# Fitting a minibinder to an acidic, partly oily surface

How can a small protein grip a surface where oily side chains lie among many negative charges? It has to cover the hydrophobic patches while leaving the charged groups either water or a polar partner. That is the problem posed by this site on a bifunctional nuclease family protein from Propionibacteriaceae.

Target sequence: MPKLDVIGVVMDWAGRVPTLILREQEGSRQLTIWVGHAEARAVLTAMEGQVPVRPLTHDLMADLLTQLGHTSLEGRITEVRDGVFNGELIVDGHVITARPSDLAALAVRAGLTLTCTEEVLDEAGITEEEAVPEDDVEKFREFLDNVNADDFEA

Starting binder, with 64 residues and four helices: GFSEEDLKEVKEASPFAIKIAILLIKSGASDEEFDRKFDINFNYGPESVRKKFKKVVKKKFKKQ

Predicted starting complex, target first:
């Protein structure tokens, strides 16, 4: 099962659709998963090293697992169905249903190993071998701005 | 053609949606793969707007 890195969160159009980005450690495929705003903030806070004034749920989960003396901790993204990604948290062989956003937060906070099935990457994965130049995005934006009702510039 | 309201919404596509579309084109995605993966990896606005955005992308790149 391919191992994934938590790359970050992109706040989409007007900050309304936060999207979690996960990427193969040994490959160029990535998953882009929309998440809730609270979930996005938790991942961003973890990645930027910010220490919240009060414990977040993921901080409590990480502390609980440490206090219970777990010997292995793994997260798996196991399926995508109707645009929804499903996952599992695996703690010392116990399998617990978990959202990918929660697995990502724990990967950053507690060092959870995050993996994905080949089936999910085949169904939903997007290949990015090289970053899309900002210029290409800007040129496409300019094209969109000039589209009219019956004309896409033949 | 598009209605003026639909066209306005297509023009409000995010930089992220544009990036996803460009990546799918560069990877050589078939029309089916493009439609499926775009919807999985990006979901904003009504379904009709997404369909029209995808049509605009395909027209620009003159896919197959």
């Amino acid at each position: 099962m391919p191992k994934l890195d938590v790359i970050g969160v992109v706040m989409d159009w007007a900050g309304r659709v936060p999207t979690l980005i996960l990427r193969e450690q040994e490959g160029s495929r990535q998953l882009t998963i929309w998440v809730g705003h609270a979930e996005a903030r938790a991942v961003l806070t973890a990645m930027e090293g910010q220490v919240p004034v009060r414990p977040l749920t993921h901080d409590l989960m990480a502390d609980l697992l440490t206090q219970l003396g777990h010997t292995s901790l793994e997260g798996r993204i196991t399926e995508v169905r109707d645009g929804v990604f499903n996952g599992e948290l695996i703690v010392d062989g116990h399998v617990i249903t978990a959202r990918p956003s929660d697995l990502a937060a724990l990967a950053v906070r507690a060092g959870l190993t995050l993996t994905c099935t080949e089936e999910v990457l085949d169904e939903a994965g997007i290949t990015e071998e090289e970053a899309v130049p900002e210029d290409d995005v800007e040129k496409f934006r300019e094209f969109l701005d000039n589209v009219n009702a019956d004309d896409f510039e033949a | 053609g598009f209605s003026e309201e639909d066209l306005k919404e297509v023009k409000e596509a995010s930089p992220f949606a544009i990036k996803i579309a460009i990546l799918l084109i560069k990877s050589g995605a078939s029309d089916e793969e493009f439609d499926r993966k775009f919807d999985i990896n990006f979901n904003y606005g009504p379904e009709s707007v997404r369909k029209k955005f995808k049509k605009v992308v395909k027209k620009k790149f003159k896919k197959q």

The binder's second helix rests against target strand residues and I126, V132 and F140. Its third meets the target around E123, while its first and fourth cover the target's stretch from F140 to F152.

Each step adds mutations to the template, meaning the best binder so far. All structures and binding effects here are computed estimates that still need testing by experiment.

## Step 1: P15→E/K26→L/V56→I

Introducing P15→E/K26→L/V56→I into the binder lowers its predicted affinity. In helix 2, leucine cannot keep the salt bridge from K26 to target D136. That loss may outweigh the new contact between I56 and target L144, although the mutations are not tested separately.

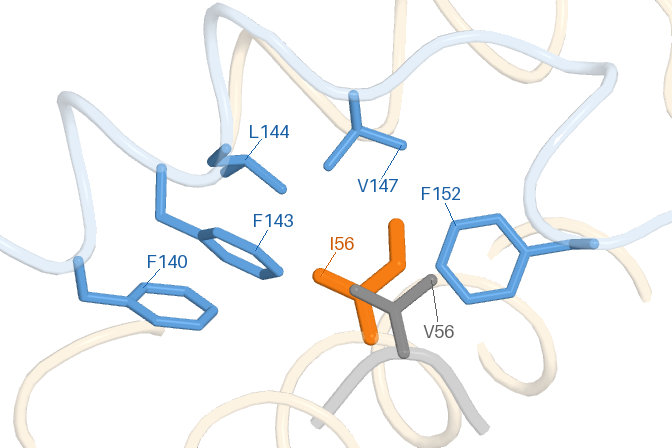
V56→I beside target F140, F143, L144, V147 and F152, with the old side chain gray, the new one orange and target residues blue. These views use one predicted model apiece and draw its polar contacts as dashes; a bond that most other predictions lack is treated as absent in the text.

## Step 2: I20→W/K37→V/K59→A

Relative to the template, I20→W/K37→V/K59→A is predicted to bind far worse. Originally I20 touches target I126, K37 hydrogen-bonds to the backbone of target G125, and K59 lies against target F152. The variant cannot be placed reliably, so its contacts are unknown.

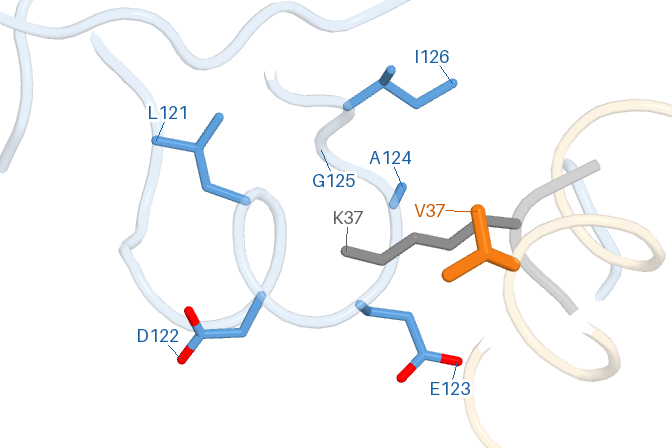
K37→V near target residues L121 to I126, with the variant overlaid on the template's pose.

## Step 3: F2→Y/K52→M

Bearing F2→Y/K52→M, the binder is expected to bind more strongly, and it becomes the template. Either ring at position 2 rests on target F152, and neither side chain at 52 makes a lasting target contact. The benefit may be indirect: binder K59 gains a salt bridge to target D151, and binder Y44 reaches target D12.

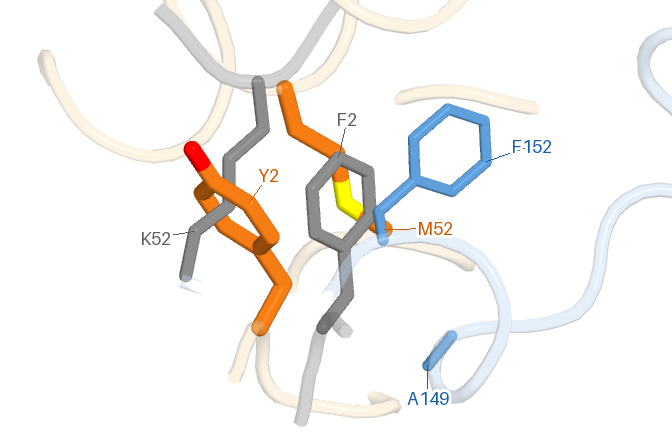
F2→Y/K52→M with target A149 and F152.

## Step 4: Y2→F/S3→T/L23→Q

The Y2→F/S3→T/L23→Q change seems to do little to predicted binding, so the template stays. In helix 2, glutamine gives up leucine's contact with target I126 but hydrogen-bonds to target E128, possibly an even trade. F2 stays against target F152.

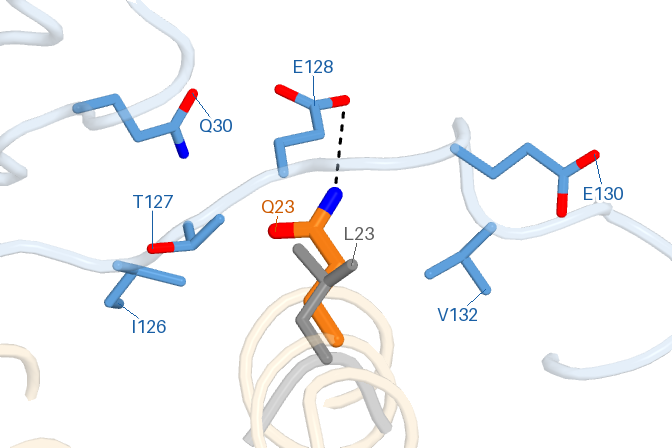
L23→Q near target I126, E128 and V132.

## Step 5: L23→F/K55→R

Introducing L23→F/K55→R reduces the computed affinity. F23 keeps touching target V132 but exchanges target I126 and E128 for T127, and binder K19 switches its salt bridge from target E128 to E134. Position 55 still meets target F152, so the rigid ring's fit against the loop is the likelier problem.

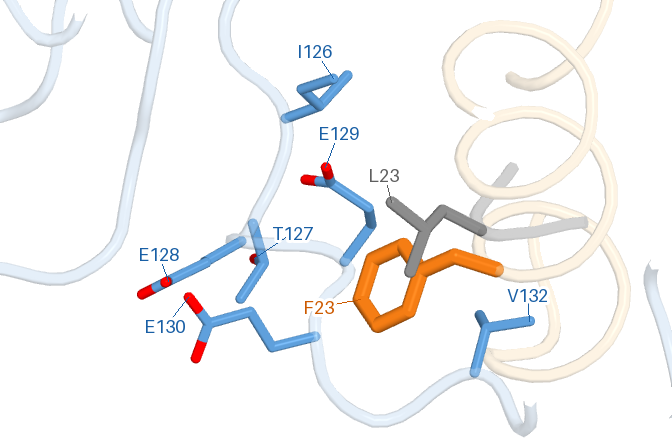
L23→F beside target I126, T127, E128 and V132.

## Step 6: E4→Q/M52→W/F53→V

Compared with the template, E4→Q/M52→W/F53→V is expected to bind much worse. W52 adds contacts with target L144, V147 and F152, but shrinking F53 removes its contact with target F140. Extra bulk at one position in helix 4 may be no substitute for a well-placed ring at the next.

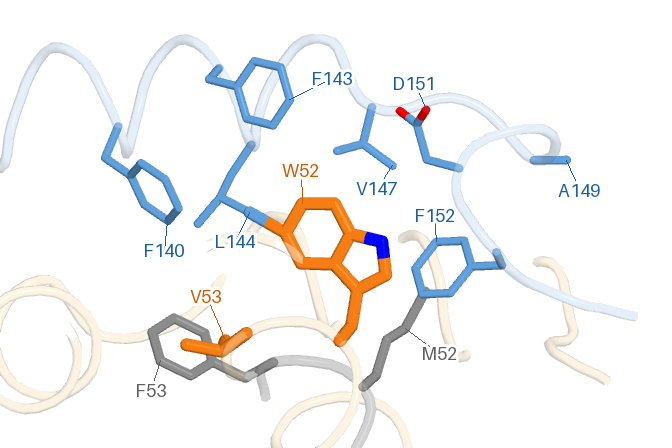
M52→W/F53→V with target F140, L144, V147 and F152.

## Step 7: L7→Y/F53→I

With L7→Y/F53→I, the binder is predicted to bind far less strongly. In helix 1, L7 nestles against target V147, N148 and A149, whereas tyrosine holds none of them. I53 still reaches target F140, although losing the aromatic ring could also contribute.

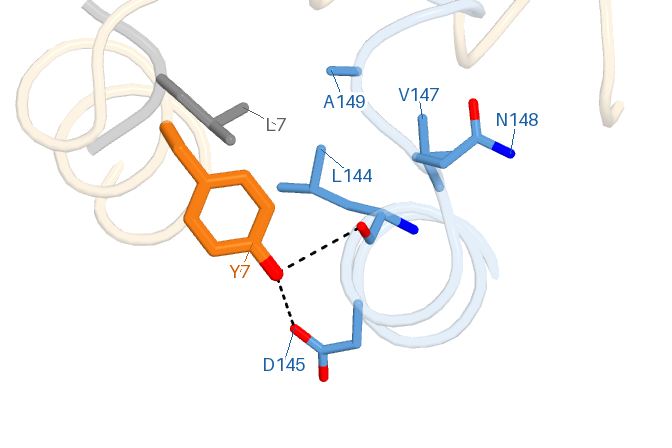
L7→Y near target V147, N148 and A149.

## Step 8: L7→A/E12→D/I20→Y

The L7→A/E12→D/I20→Y change seems to hurt modelled binding badly. A7 retains only target A149, D12 touches target A14, and Y20 stays on target I126. Binder F16 also loses target T32, hinting that a large ring at 20 unsettles helix 2.

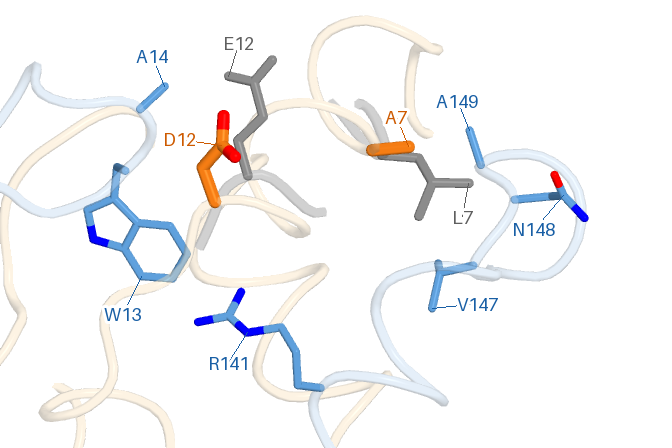
E12→D and L7→A with target W13, A14, V147 and A149.

## Step 9: L24→R/Y44→N

Introducing L24→R/Y44→N sharply lowers predicted affinity. The mutations put a charge where L24 touches hydrophobic target I126 and remove a loop ring that rests on target D12. Either could be costly, but no dependable bound structure emerges to explain the result.

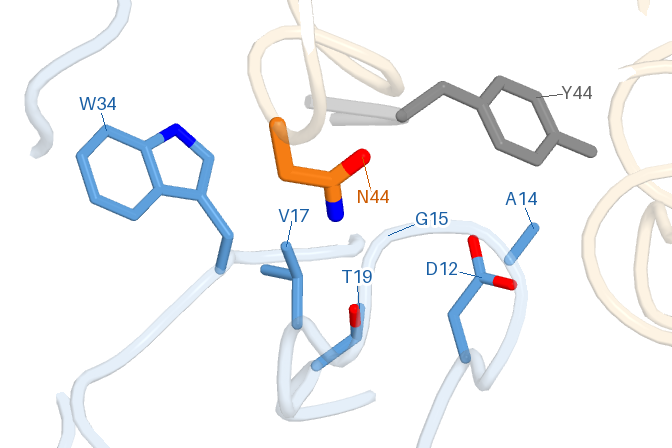
Y44→N near target D12, V17 and W34, with the variant overlaid on the template's pose.

## Step 10: I18→V/I40→T/Y44→F

Relative to the template, I18→V/I40→T/Y44→F is predicted to bind worse. Both isoleucine replacements are smaller: V18 loses target R141, and T40 loses target E123. Meanwhile the ring at 44 moves from target D12 to W13, V17 and W34. Thinner packing along helices 2 and 3 is a plausible cause.

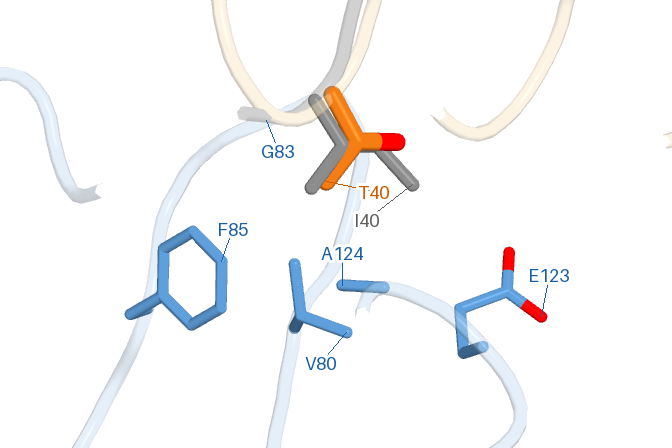
I40→T beside target F85, E123 and A124.

## Step 11: S3→T/V56→L/V57→I

Bearing S3→T/V56→L/V57→I, the binder binds more strongly in the model, and all three mutations enter the template. L56 keeps valine's partners and adds target F140, which I57 also touches, while T3 only grazes target A149. The slightly larger aliphatic side chains probably fill the space between helix 4 and the target better.

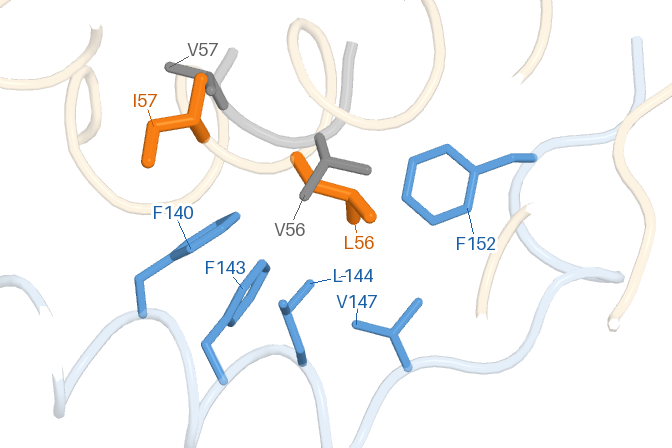
V56→L/V57→I against target F140, F143, L144, V147 and F152.

## Step 12: K26→R/G45→L/S48→Q

The K26→R/G45→L/S48→Q change seems to help predicted binding and is carried forward. R26 preserves the salt bridge to target D136, and Q48 hardly reaches the target. L45 gives the binder's loop a new hydrophobic contact with target W13, to which binder Y44 now hydrogen-bonds. Together with a new salt bridge from binder E12 to target R16, this may explain the gain.

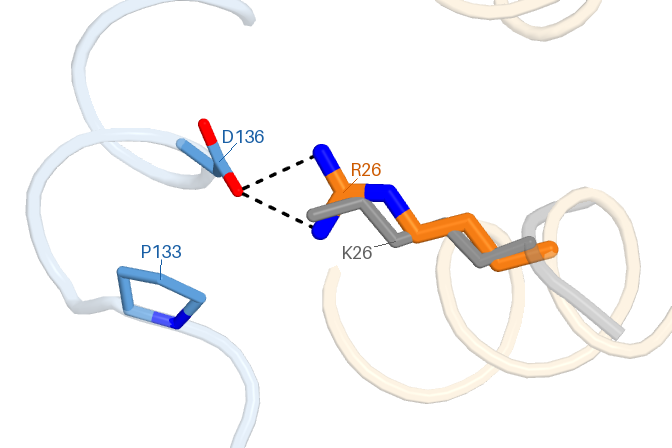
K26→R with target P133 and D136.

## Step 13: A13→D/L45→M

Introducing A13→D/L45→M lowers the expected affinity, even though D13 forms a salt bridge with target R141. M45 still touches target W13, but binder A17 and F53 lose that ring, and binder Y44 loses its hydrogen bond to it. The new charge pair may not repay this rearrangement.

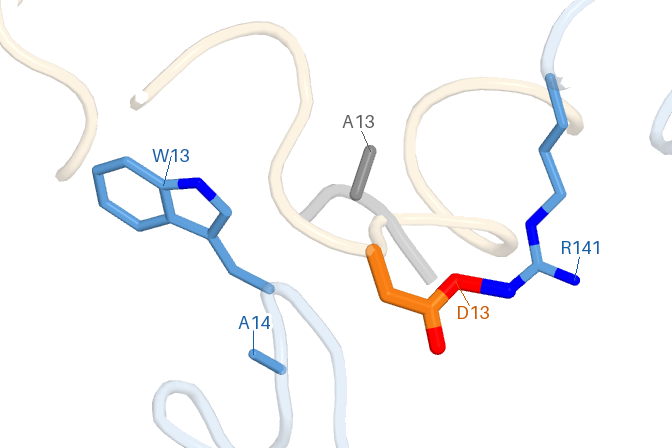
A13→D beside target W13, A14 and R141.

## Step 14: Y2→F/L23→Q/N43→R

Relative to the template, Y2→F/L23→Q/N43→R is predicted to bind about the same, and it is not kept. R43 retains the hydrogen bond to the backbone of target D82 and adds contact with target W34. Q23 loses target E128 but keeps I126 and V132, while F2 has the same partners as tyrosine.

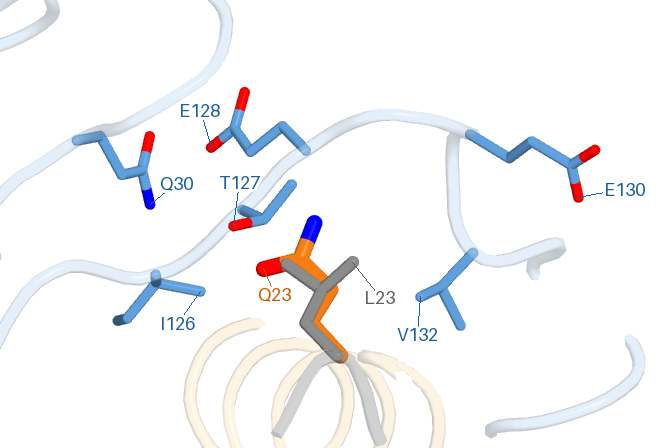
L23→Q with target I126, E128 and V132.

## Step 15: S14→A/I57→E

Carrying S14→A/I57→E, the binder is expected to bind much less strongly. Alanine lacks the hydroxyl through which S14 hydrogen-bonds to target D12. E57 brings a carboxylate against target F140, where shedding water is probably expensive. Either mutation could account for the drop.

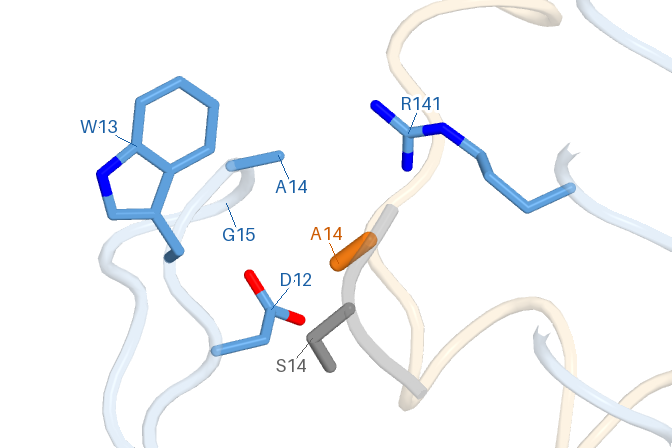
S14→A near target D12, W13 and R141.

## Step 16: N43→E/L45→V/F61→W

The N43→E/L45→V/F61→W change appears to hurt computed binding. E43 loses the hydrogen bond to the backbone of target D82 and sets one acid beside another. V45 still meets target W13, but binder Y44 no longer hydrogen-bonds to it, and W61 loses target F140. The cost may be shared.

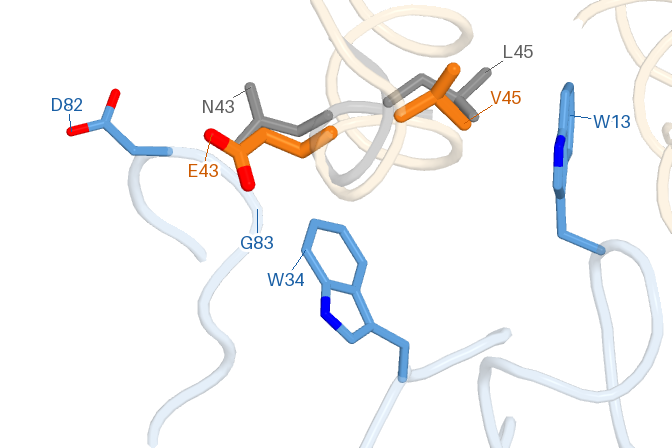
N43→E/L45→V with target W13, W34, D82 and G83.

## Step 17: K11→Q/A17→N/L24→F

Introducing K11→Q/A17→N/L24→F greatly lowers predicted affinity. Yet Q11 keeps the backbone hydrogen bond to target R141, N17 adds a hydrogen bond to target D12, and F24 stays on target I126. Binder N41 loses target I126, but the contacts do not explain so large a fall.

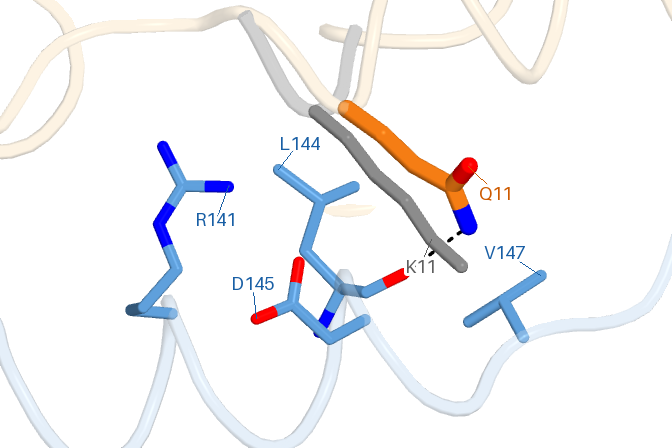
K11→Q beside target R141, L144, D145 and V147.

## Step 18: Y2→F/R26→K

Compared with the template, Y2→F/R26→K is expected to bind about equally, so nothing is carried forward. F2 still covers target F152, and lysine pairs with target D136 as arginine does. This suggests that the gain in step 12 owes little to arginine.

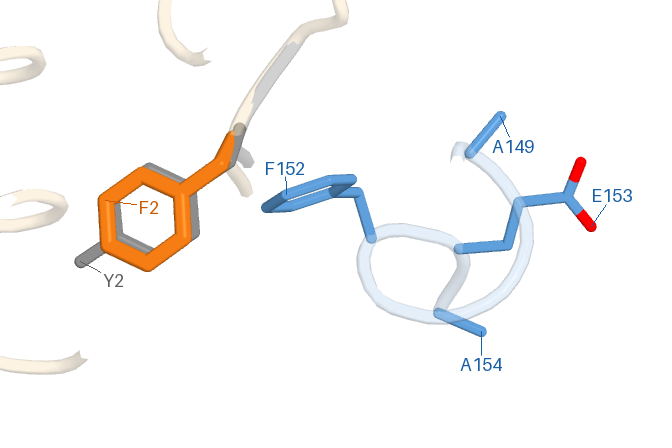
Y2→F near target A149, F152, E153 and A154.

## Step 19: E12→L/I57→W

Bearing E12→L/I57→W, the binder is predicted to bind far more weakly. L12 forfeits the salt bridge to target R16 and only brushes the surface. W57 remains on target F140, but its bulk may shift the binder, whose V10 and L24 lose target L144 and I126 respectively.

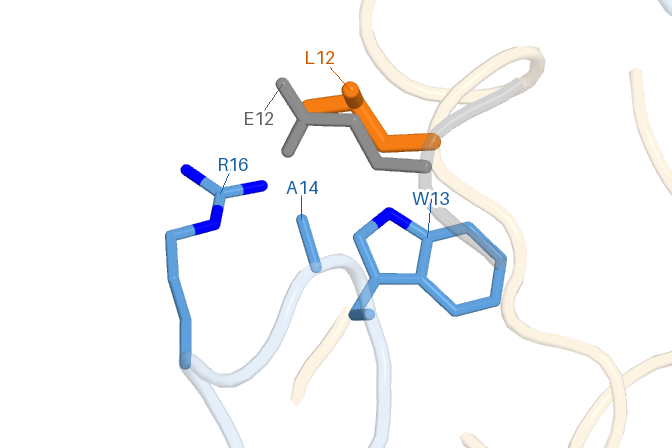
E12→L with target W13, A14 and R16.

## What this target wants

The best design is the template from step 12, which combines F2→Y/S3→T/K26→R/G45→L/S48→Q/K52→M/V56→L/V57→I. It is predicted to bind far better than the starting binder, and its interface is modelled with confidence.

Final sequence: GYTEEDLKEVKEASPFAIKIAILLIRSGASDEEFDRKFDINFNYLPEQVRKMFKKLIKKKFKKQ

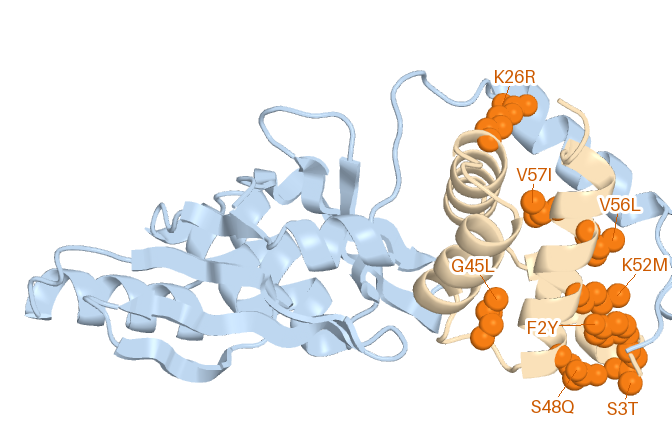
The final complex, with the target pale blue, the binder pale orange and side chains that differ from the start as orange spheres.

Because mutations come in groups, preferences at single positions are inferences. The predictions favor closely fitted hydrophobic side chains: binder F53, L56, I57 and F61 around target F140, binder L7 on target V147, and binder I20 and L24 on target I126. They also favor binder Y44 and L45 around target W13. Binder F16 covers the target's strands, though no alternative is tried.

Around these patches, the favored binder supplies polar partners: S14 for target D12, E12 for target R16, lysine or arginine at 26 for target D136, and a hydrogen-bond donor at 43 for the backbone of target D82. Binder position 2 accepts phenylalanine or tyrosine, and 23 accepts leucine or glutamine.

The predictions disfavor binders with aromatic rings in place of the aliphatic residues at 7, 20, 23, 24 or 57, with smaller side chains at 7 or 53, or with charges at 24 or 57. Overall, they favor modest additions of hydrophobic bulk that leave the target's charged groups paired.